# Substitutions in a minibinder against a HigA family antidote protein

The target was a bacterial addiction module antidote protein of the HigA family.

Target sequence: MKNKIAPVHPGEILLEEFLKPMEITQYKLAKDLGLPLSRINQIVLSNRAITASTALLLSKYFNLSEEFWLNLQNRYDLETAKDKMKGQLETIRTATQAA

Starting binder sequence: SLLEELEKALKEKALELIENEEVAKTAFDIAMNAIKRKVKKIGGISLEDAKYYAKFAETIFKDFGKNGGEKFVERKRQQ

Here is the predicted structure of the unmutated complex.
């Protein structure tokens, strides 16, 4: 019944909290950034990561810190990996002086 | 509820980290809108979920208030 809630992808933030409220279409965003529309579409659908280059363009476009989108992507990637690797991580021993 | 406790804590944190109250409110809303969208689909949160959402929201608060937040708030007023 209870499952861990999926982490928030930065593409959802871009779509729901920036594009929609500002009435900026994905087409206009793609045009203004010089990026393929399909790349923007994949990002907002949470199917594509925001890379460093794309993040810089988005931060400039919205006048946010250059780290904003990358930090959101890193948070998503970290939480997604932790969910996927929970059992594997439990098998890893911290390097110590035990030897 | 745990969600209500999280919401209260995040509101306080946004105001702590962001000097401009209107920008802090906007950053808080961005984070809470995303959290509530996820929680609505699942129907509740665990303590582990709440810890994640706190880190997620803090990421937004620390970066959003540096600049651009005032510009985004100004654009949103026209809706």
């Amino acid at each position: 019944m209870k499952n861990k809630i999926a982490p928030v992808h930065p593409g959802e933030i871009l779509l729901e909290e920036f594009l929609k409220p500002m009435e900026i279409t994905q087409y206009k965003l793609a045009k203004d950034l010089g990026l393929p529309l399909s790349r923007i579409n994949q990002i907002v659908l949470s199917n594509r990561a925001i890379t460093a280059s794309t993040a810089l363009l988005l931060s400039k476009y919205f006048n946010l810190s250059e780290e904003f989108w990358l930090n959101l992507q890193n948070r998503y990637d970290l939480e997604t990996a932790k969910d996927k690797m929970k059992g594997q991580l439990e098998t890893i021993r911290t390097a110590t002086q035990a030897a | 509820s745990l969600l209500e406790e999280l919401e209260k804590a995040l509101k306080e944190k946004a105001l702590e980290l962001i000097e401009n109250e209107e920008v802090a409110k906007t950053a808080f809303d961005i984070a809470m809108n995303a959290i509530k969208r996820k929680v609505k689909k699942i129907g509740g949160i665990s303590l582990e979920d709440a810890k994640y959402y706190a880190k997620f929201a803090e990421t937004i608060f620390k970066d959003f208030g540096k600049n651009g937040g005032e510009k985004f708030v100004e654009r949103k007023r026209q809706q």

All structures and effects on binding came from computational prediction, and none was measured.

## Round 1: Thr59 to Tyr

Changing Thr59 to Tyr in binder helix 3 gave a poorer predicted binder than the parent, the best design so far. Threonine had rested against the target's Asn71 and Leu72, whereas tyrosine left both and hydrogen bonded to Arg75. The ring may have been too bulky for the original site.

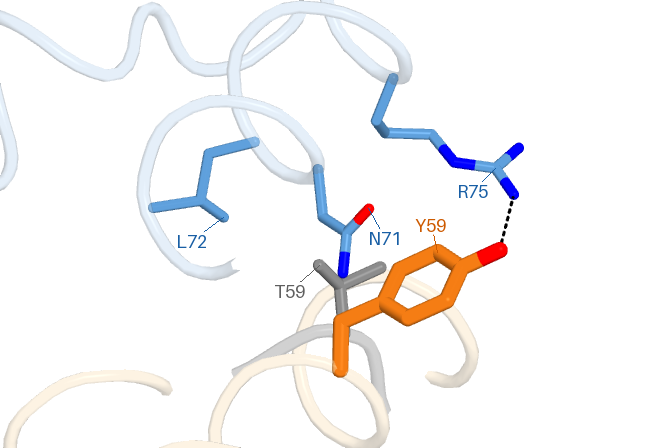
Thr59 to Tyr, with the old side chain in gray, the new one in orange, and target residues Asn71, Leu72 and Arg75 in blue. Here and below, any dashes link polar atoms that lie close in one sampled model; the text counts only contacts that most of the models share.

## Round 2: Ile30 to His

Ile30 to His, in helix 2, ranked lower. Histidine kept isoleucine's contact with target Glu17 and added a hydrogen bond to it, while binder Asp49 lost its bond to the backbone of target Ile5. The new bond perhaps did not repay the cost of partly burying a polar ring.

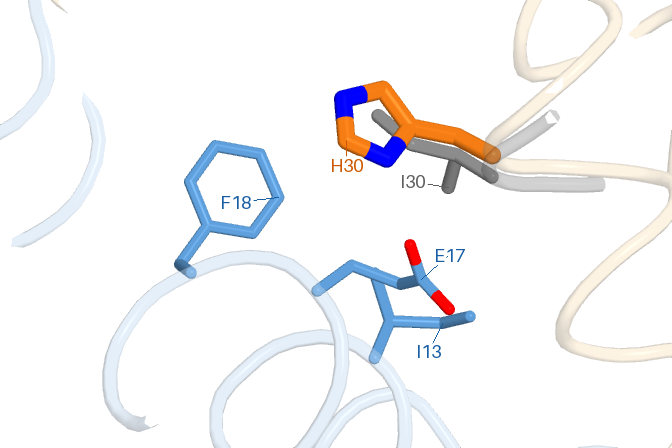
Ile30 to His, with target residues Ile13, Glu17 and Phe18.

## Round 3: Ile42 to Trp and Gly68 to Tyr

Together, Ile42 to Trp in helix 2 and Gly68 to Tyr in helix 4 were predicted to be neutral. Tryptophan lay against target Ile5, as isoleucine had. Tyrosine met the target's Leu64 and Ser65, where glycine had only grazed Asn63 and Leu64. The added aromatic surface brought no net gain, and the parent was retained.

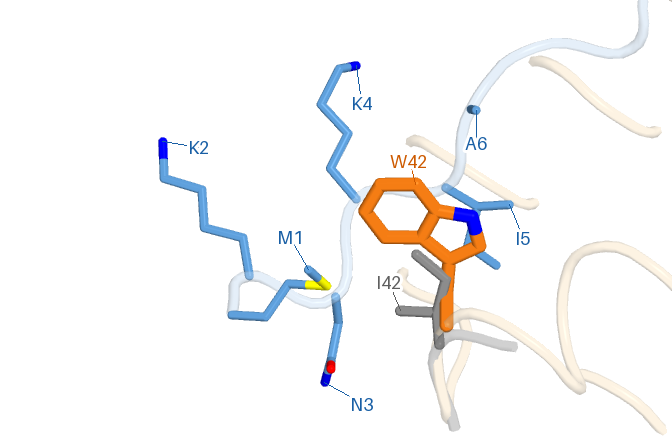
Ile42 to Trp, beside the target segment from Met1 to Ala6.

## Round 4: Lys55 to Arg and Gln79 to Arg

Pairing Lys55 to Arg in helix 3 with Gln79 to Arg at the C terminus left the ranking about the same. Arg55 formed a salt bridge with target Glu79 but remained near the target's positive Arg75 and Lys82, so repulsion may have limited any benefit. Binder Arg79 made no lasting contact, where glutamine had brushed target Pro21 and Met22.

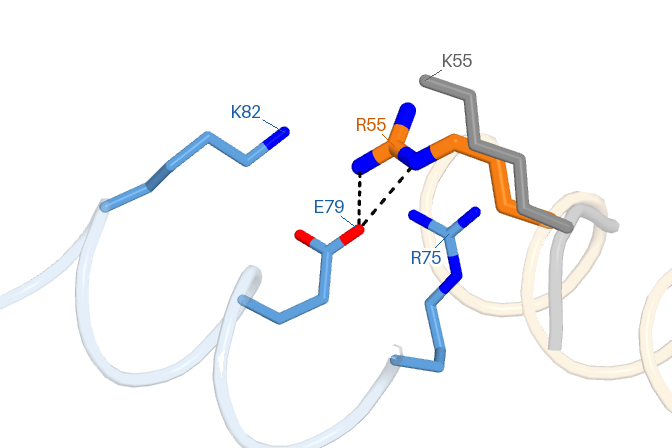
Lys55 to Arg, with target residues Arg75, Glu79 and Lys82.

## Round 5: Lys55 to Gln

The Lys55 to Gln variant ranked level with the parent. Glutamine removed the positive charge near target Arg75 and Lys82 and hydrogen bonded to Arg75, while binder Asp49 lost its bond to the target backbone. Relieving this charge repulsion was apparently not enough to improve the design.

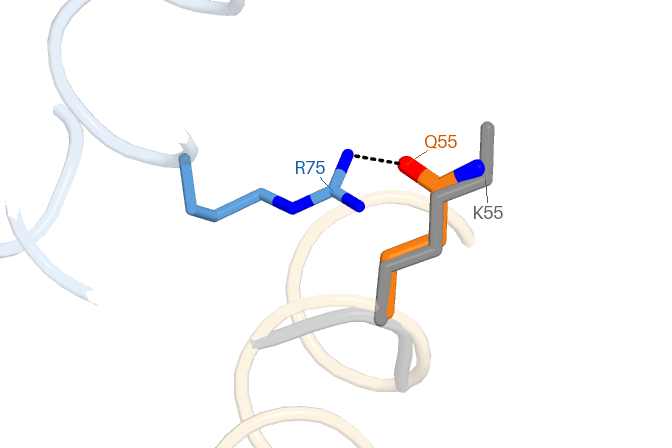
Lys55 to Gln, next to target Arg75.

## Round 6: Thr59 to Ala

Thr59 to Ala was predicted to be deleterious. Alanine gave up threonine's contacts with target Asn71 and Leu72 and found no stable replacement. Its methyl group was probably too short to reach that target helix.

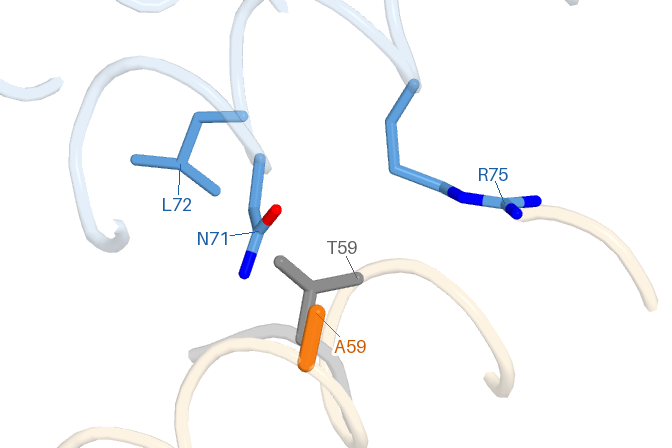
Thr59 to Ala, with target residues Asn71, Leu72 and Arg75.

## Round 7: Thr59 to Leu

Thr59 to Leu made little difference to predicted binding. Leucine stayed against target Asn71 and exchanged Leu72 for Arg75, although binder Asp63 lost its hydrogen bond to Asn71. Of the replacements tried here, only leucine still touched Asn71 and only leucine held its rank, which suggested that this contact mattered.

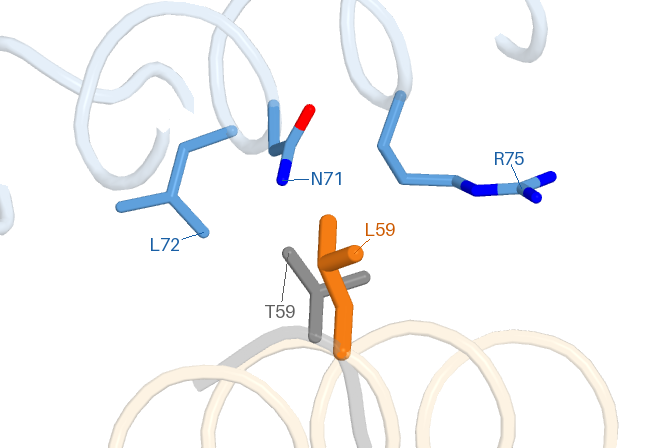
Thr59 to Leu, near the target's Asn71, Leu72 and Arg75.

## Round 8: Arg37 to Leu

With Arg37 to Leu in helix 2, the design ranked lower. Arginine had formed salt bridges with target Glu12 and Glu17 while lying along Glu16, and leucine kept only the Glu16 contact. This acidic patch seemed to need a positive partner, and a new salt bridge between binder Glu48 and target Lys4 did not make up the loss.

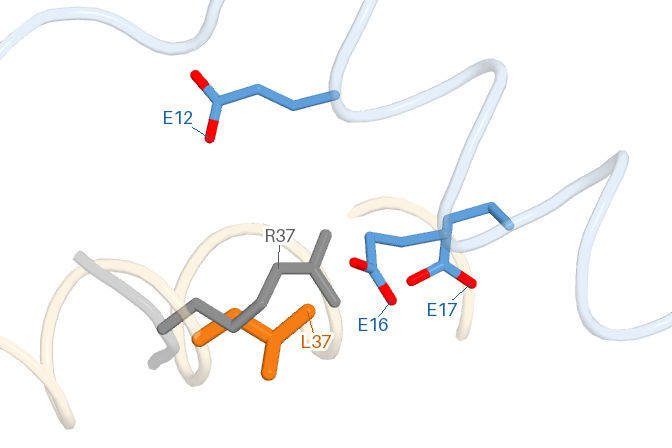
Arg37 to Leu, with target residues Glu12, Glu16 and Glu17.

## Round 9: Lys38 to Tyr and Asn67 to Leu

Lys38 to Tyr in helix 2, combined with Asn67 to Leu in a loop, was predicted to be neutral. Tyrosine lost lysine's salt bridge to target Glu12 but touched that residue, stayed against Ile5 and Val8, and hydrogen bonded to the His9 backbone. These contacts may have stood in for the charge pair. Binder position 67 had no stable target partner before or after.

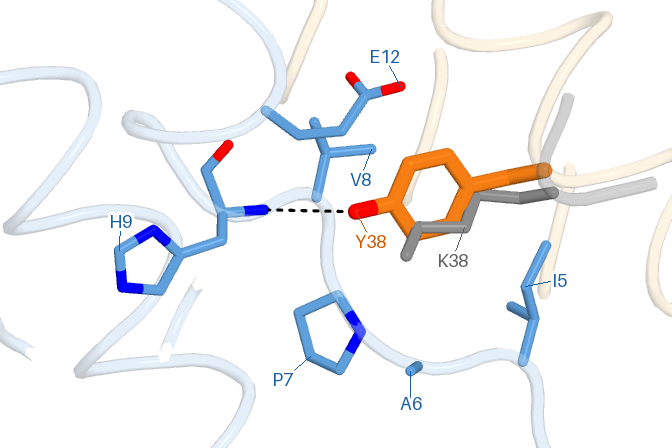
Lys38 to Tyr, with target residues including Ile5, Val8, His9 and Glu12.

## Round 10: Ile42 to Val

Shortening Ile42 to Val left the rank essentially unchanged, so the starting design remained the parent. Valine still reached target Ile5, suggesting that isoleucine's extra carbon was dispensable. Elsewhere, binder Asn67 gained contact with target Ser65, and binder Asp49 lost its hydrogen bond to the Ile5 backbone.

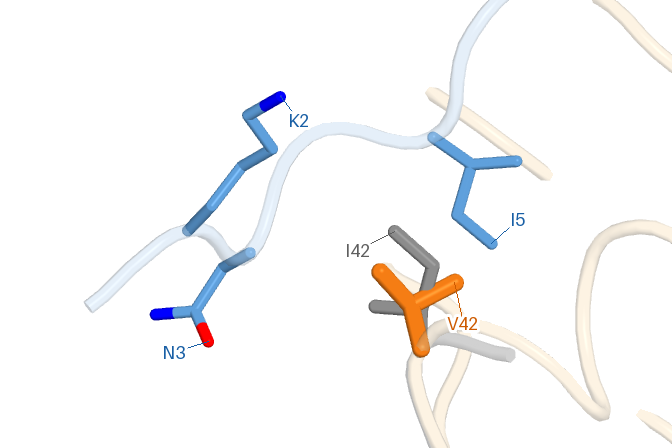
Ile42 to Val, with target residues Lys2, Asn3 and Ile5.

## Round 11: Ile42 to His

Ile42 to His produced a better predicted binder, which became the parent. Histidine leaned on target Ile5 like the other residues tried here, and the added contact between binder Asn67 and target Ser65 had also appeared with valine. The contacts therefore did not explain the gain.

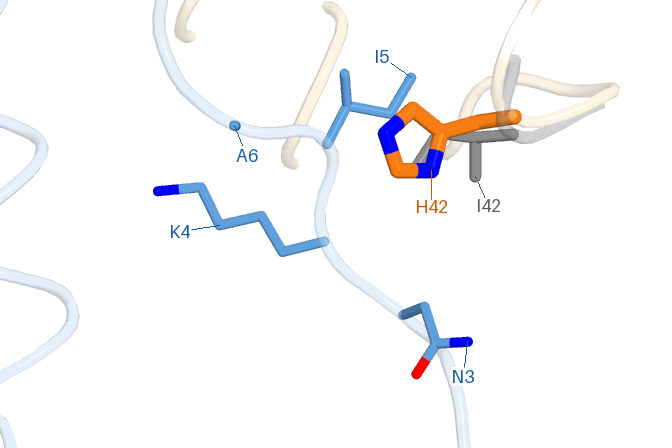
Ile42 to His, beside the target's Asn3, Lys4, Ile5 and Ala6.

## Round 12: Ser46 to Asp

Ser46 to Asp, in a binder loop, ranked alongside the new parent and was not kept. Neither residue engaged the target consistently, so the added negative charge found no partner there. Binder Asp49 lost its bond to the target Ile5 backbone without evident cost.

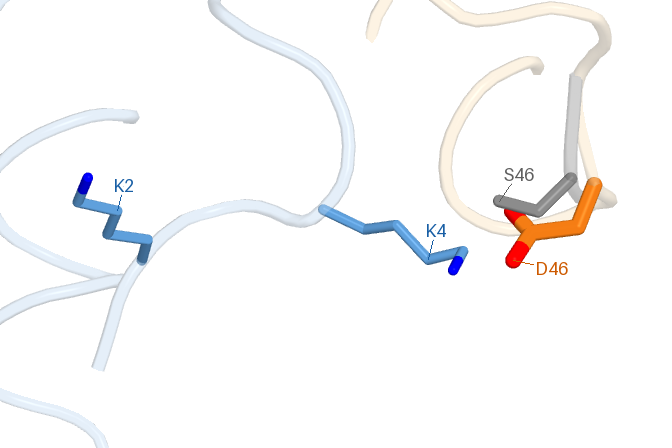
Ser46 to Asp, with target residues Lys2 and Lys4.

## Round 13: Tyr53 to Phe and Lys71 to Gly

The combination of Tyr53 to Phe in helix 3 and Lys71 to Gly in helix 4 was predicted to be beneficial, and both were carried forward. Phenylalanine preserved the contact with target Ile5. Where Lys71 had rested against target Asn63, the backbones of binder Gly71 and Phe72 now hydrogen bonded to that residue. Binder His42 also bonded to the target Asn3 backbone, while binder Asp63 lost its bond to target Asn71.

Glycine may have let helix 4 approach the target loop, and phenylalanine may have better suited a nonpolar neighbor, but neither substitution was tested alone.

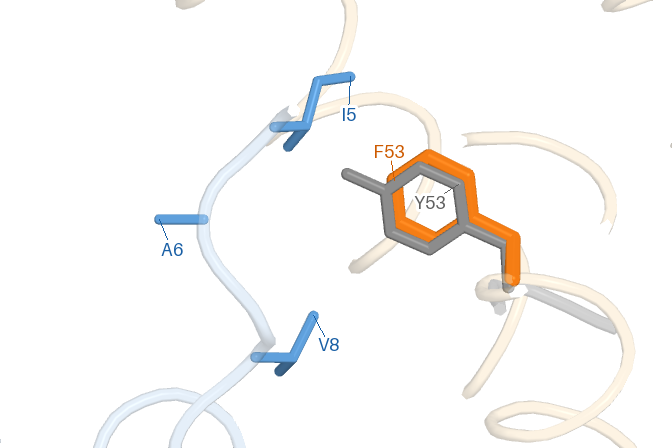
Tyr53 to Phe, with target residues Ile5, Ala6 and Val8.

## Round 14: Lys38 to Phe

Lys38 to Phe ranked below the parent. The ring touched only Ala6 on the target, giving up the Glu12 salt bridge and the contacts with Ile5 and Val8. Binder His42 and Asp49 also lost their hydrogen bonds to the target backbone. With neither lysine's charge nor tyrosine's hydroxyl, phenylalanine may have lacked a polar anchor to hold it in place.

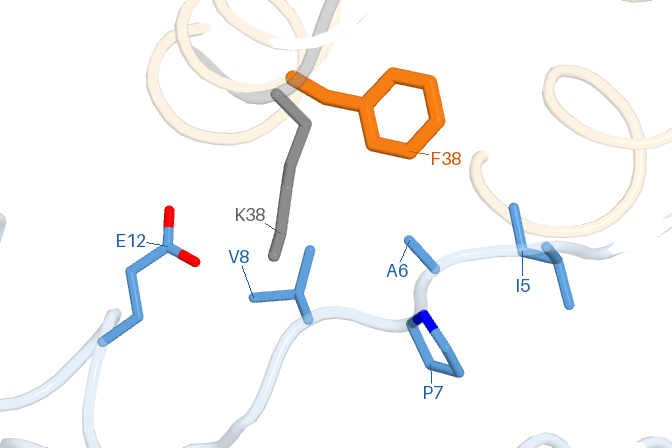
Lys38 to Phe, with target Ile5 through Val8 and Glu12.

## Round 15: Ala34 to Val and Asp63 to Ser

Predicted binding hardly changed with Ala34 to Val in helix 2 and Asp63 to Ser in helix 3, and neither was kept. Valine reached target Val8 and Glu17, where alanine had only skimmed the surface. Serine removed a negative charge near target Glu67 and stayed against Phe68, but lost aspartate's hydrogen bond to the Phe68 backbone. Gains and losses may have balanced.

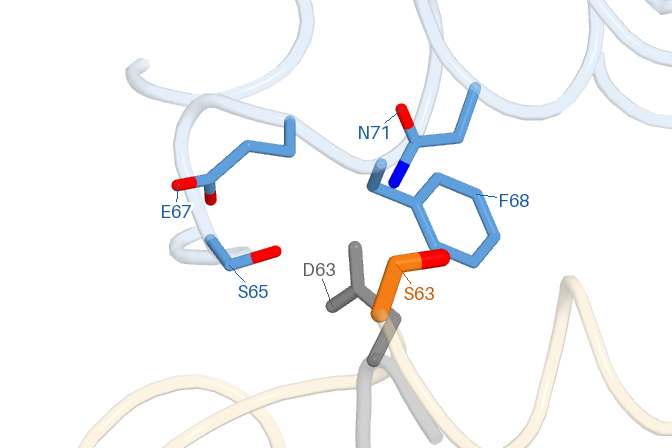
Asp63 to Ser, with target residues Ser65, Glu67, Phe68 and Asn71.

## Round 16: Lys38 to Trp and Lys55 to Asp

The design carrying Lys38 to Trp and Lys55 to Asp was a poorer predicted binder. Tryptophan touched target Ile5 and bonded to the Ala6 backbone, but lost Val8 and the Glu12 salt bridge. Asp55 scarcely reached target Arg75 despite its complementary charge. Binder His42 and Asp49 lost their hydrogen bonds as they had with Phe38, hinting at a shared cause, although the effects of the two substitutions could not be separated.

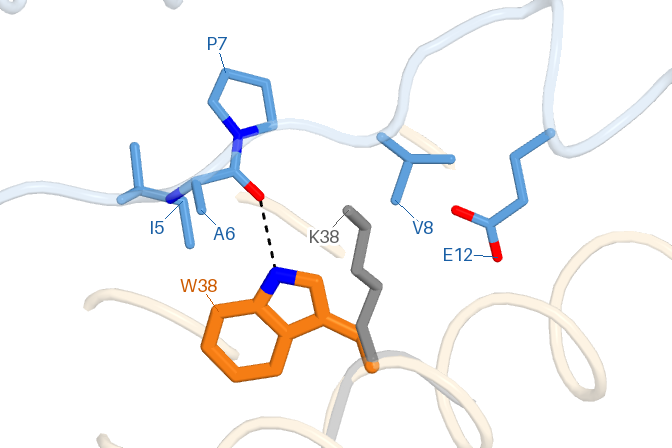
Lys38 to Trp, with target Ile5 through Val8 and Glu12.

## Round 17: Asp63 to Ser

On its own, Asp63 to Ser was predicted to be neutral, and the parent stood. Serine kept the contact with target Phe68, bonded to target Ser65 through its own backbone, and traded a hydrogen bond with the Phe68 backbone for one with Asn71. Either small polar residue appeared adequate, even with target Glu67 nearby.

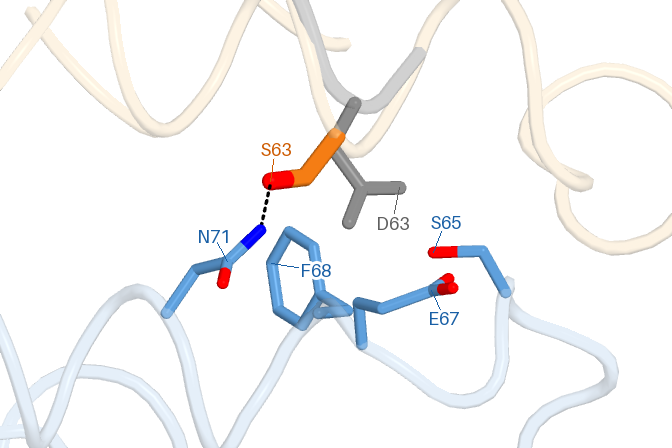
Asp63 to Ser, near the target's Ser65, Glu67, Phe68 and Asn71.

## Round 18: Arg75 to Leu

Arg75 to Leu, in binder helix 4, ranked higher and was kept. Arginine had made only glancing contact with target Met22, whereas leucine settled against both Met22 and Phe62. Binder Phe72 also gained contact with Phe62, and binder Gln79 with Met22. A nonpolar side chain probably suited this hydrophobic patch better than a charged one.

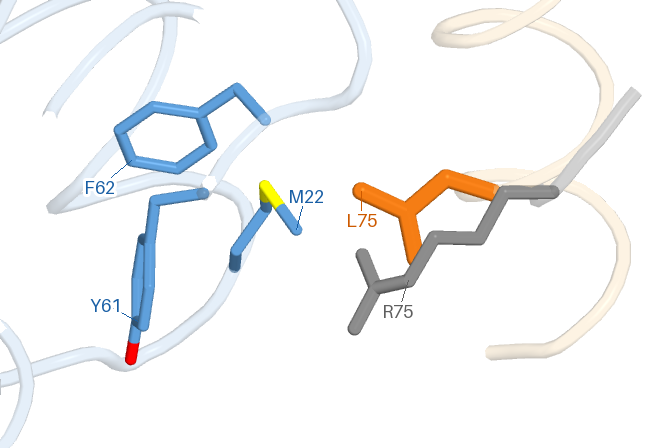
Binder Arg75 to Leu, with target residues Met22, Tyr61 and Phe62.

## The design with Ile42 to His, Tyr53 to Phe, Lys71 to Gly and Arg75 to Leu

The best design carried these four substitutions. It ranked far higher than the start, and its interface was predicted with confidence.

Final binder sequence: SLLEELEKALKEKALELIENEEVAKTAFDIAMNAIKRKVKKHGGISLEDAKYFAKFAETIFKDFGKNGGEGFVELKRQQ

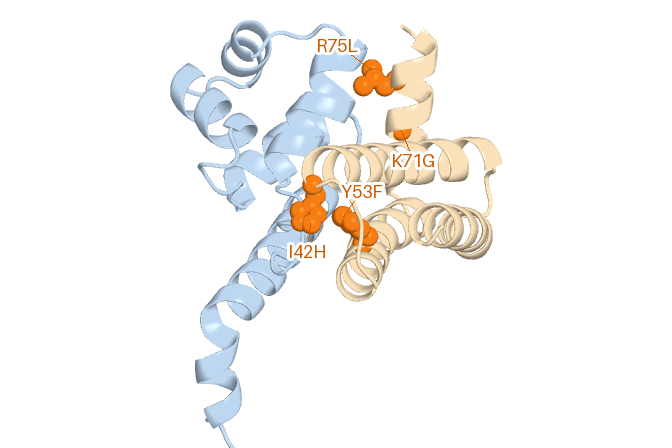
The whole final complex, with the target in pale blue, the binder in pale orange, and side chains that differ from the start as orange spheres.

## What the predictions favored

The favored designs combined nonpolar packing with specific polar contacts. In helix 3, binder Tyr52, Phe53, Phe56, Ile60 and Phe64 covered a target surface that included Ile5, Pro7, Val8, Ile13, Leu64, Phe68 and Leu72, although only position 53 of these was varied. Position 59 did best with a medium-sized side chain, threonine or leucine, that reached target Asn71.

In helix 2, the predictions favored nonpolar Ile30, positive Arg37 against target Glu12 and Glu17, and His42 beside the target's N-terminal segment. Position 38 appeared to need a polar-tipped residue reaching target Val8 and Glu12, as lysine and tyrosine did. In helix 4, hydrophobic Phe72 and Leu75 covered target Met22 and Phe62, and Gly71 next to target Asn63 was favored in combination with Phe53.

The choices to avoid were histidine at binder position 30, leucine at 37, phenylalanine and possibly tryptophan at 38, and alanine or tyrosine at 59. Removing like charges at 55 or 63 brought no predicted benefit.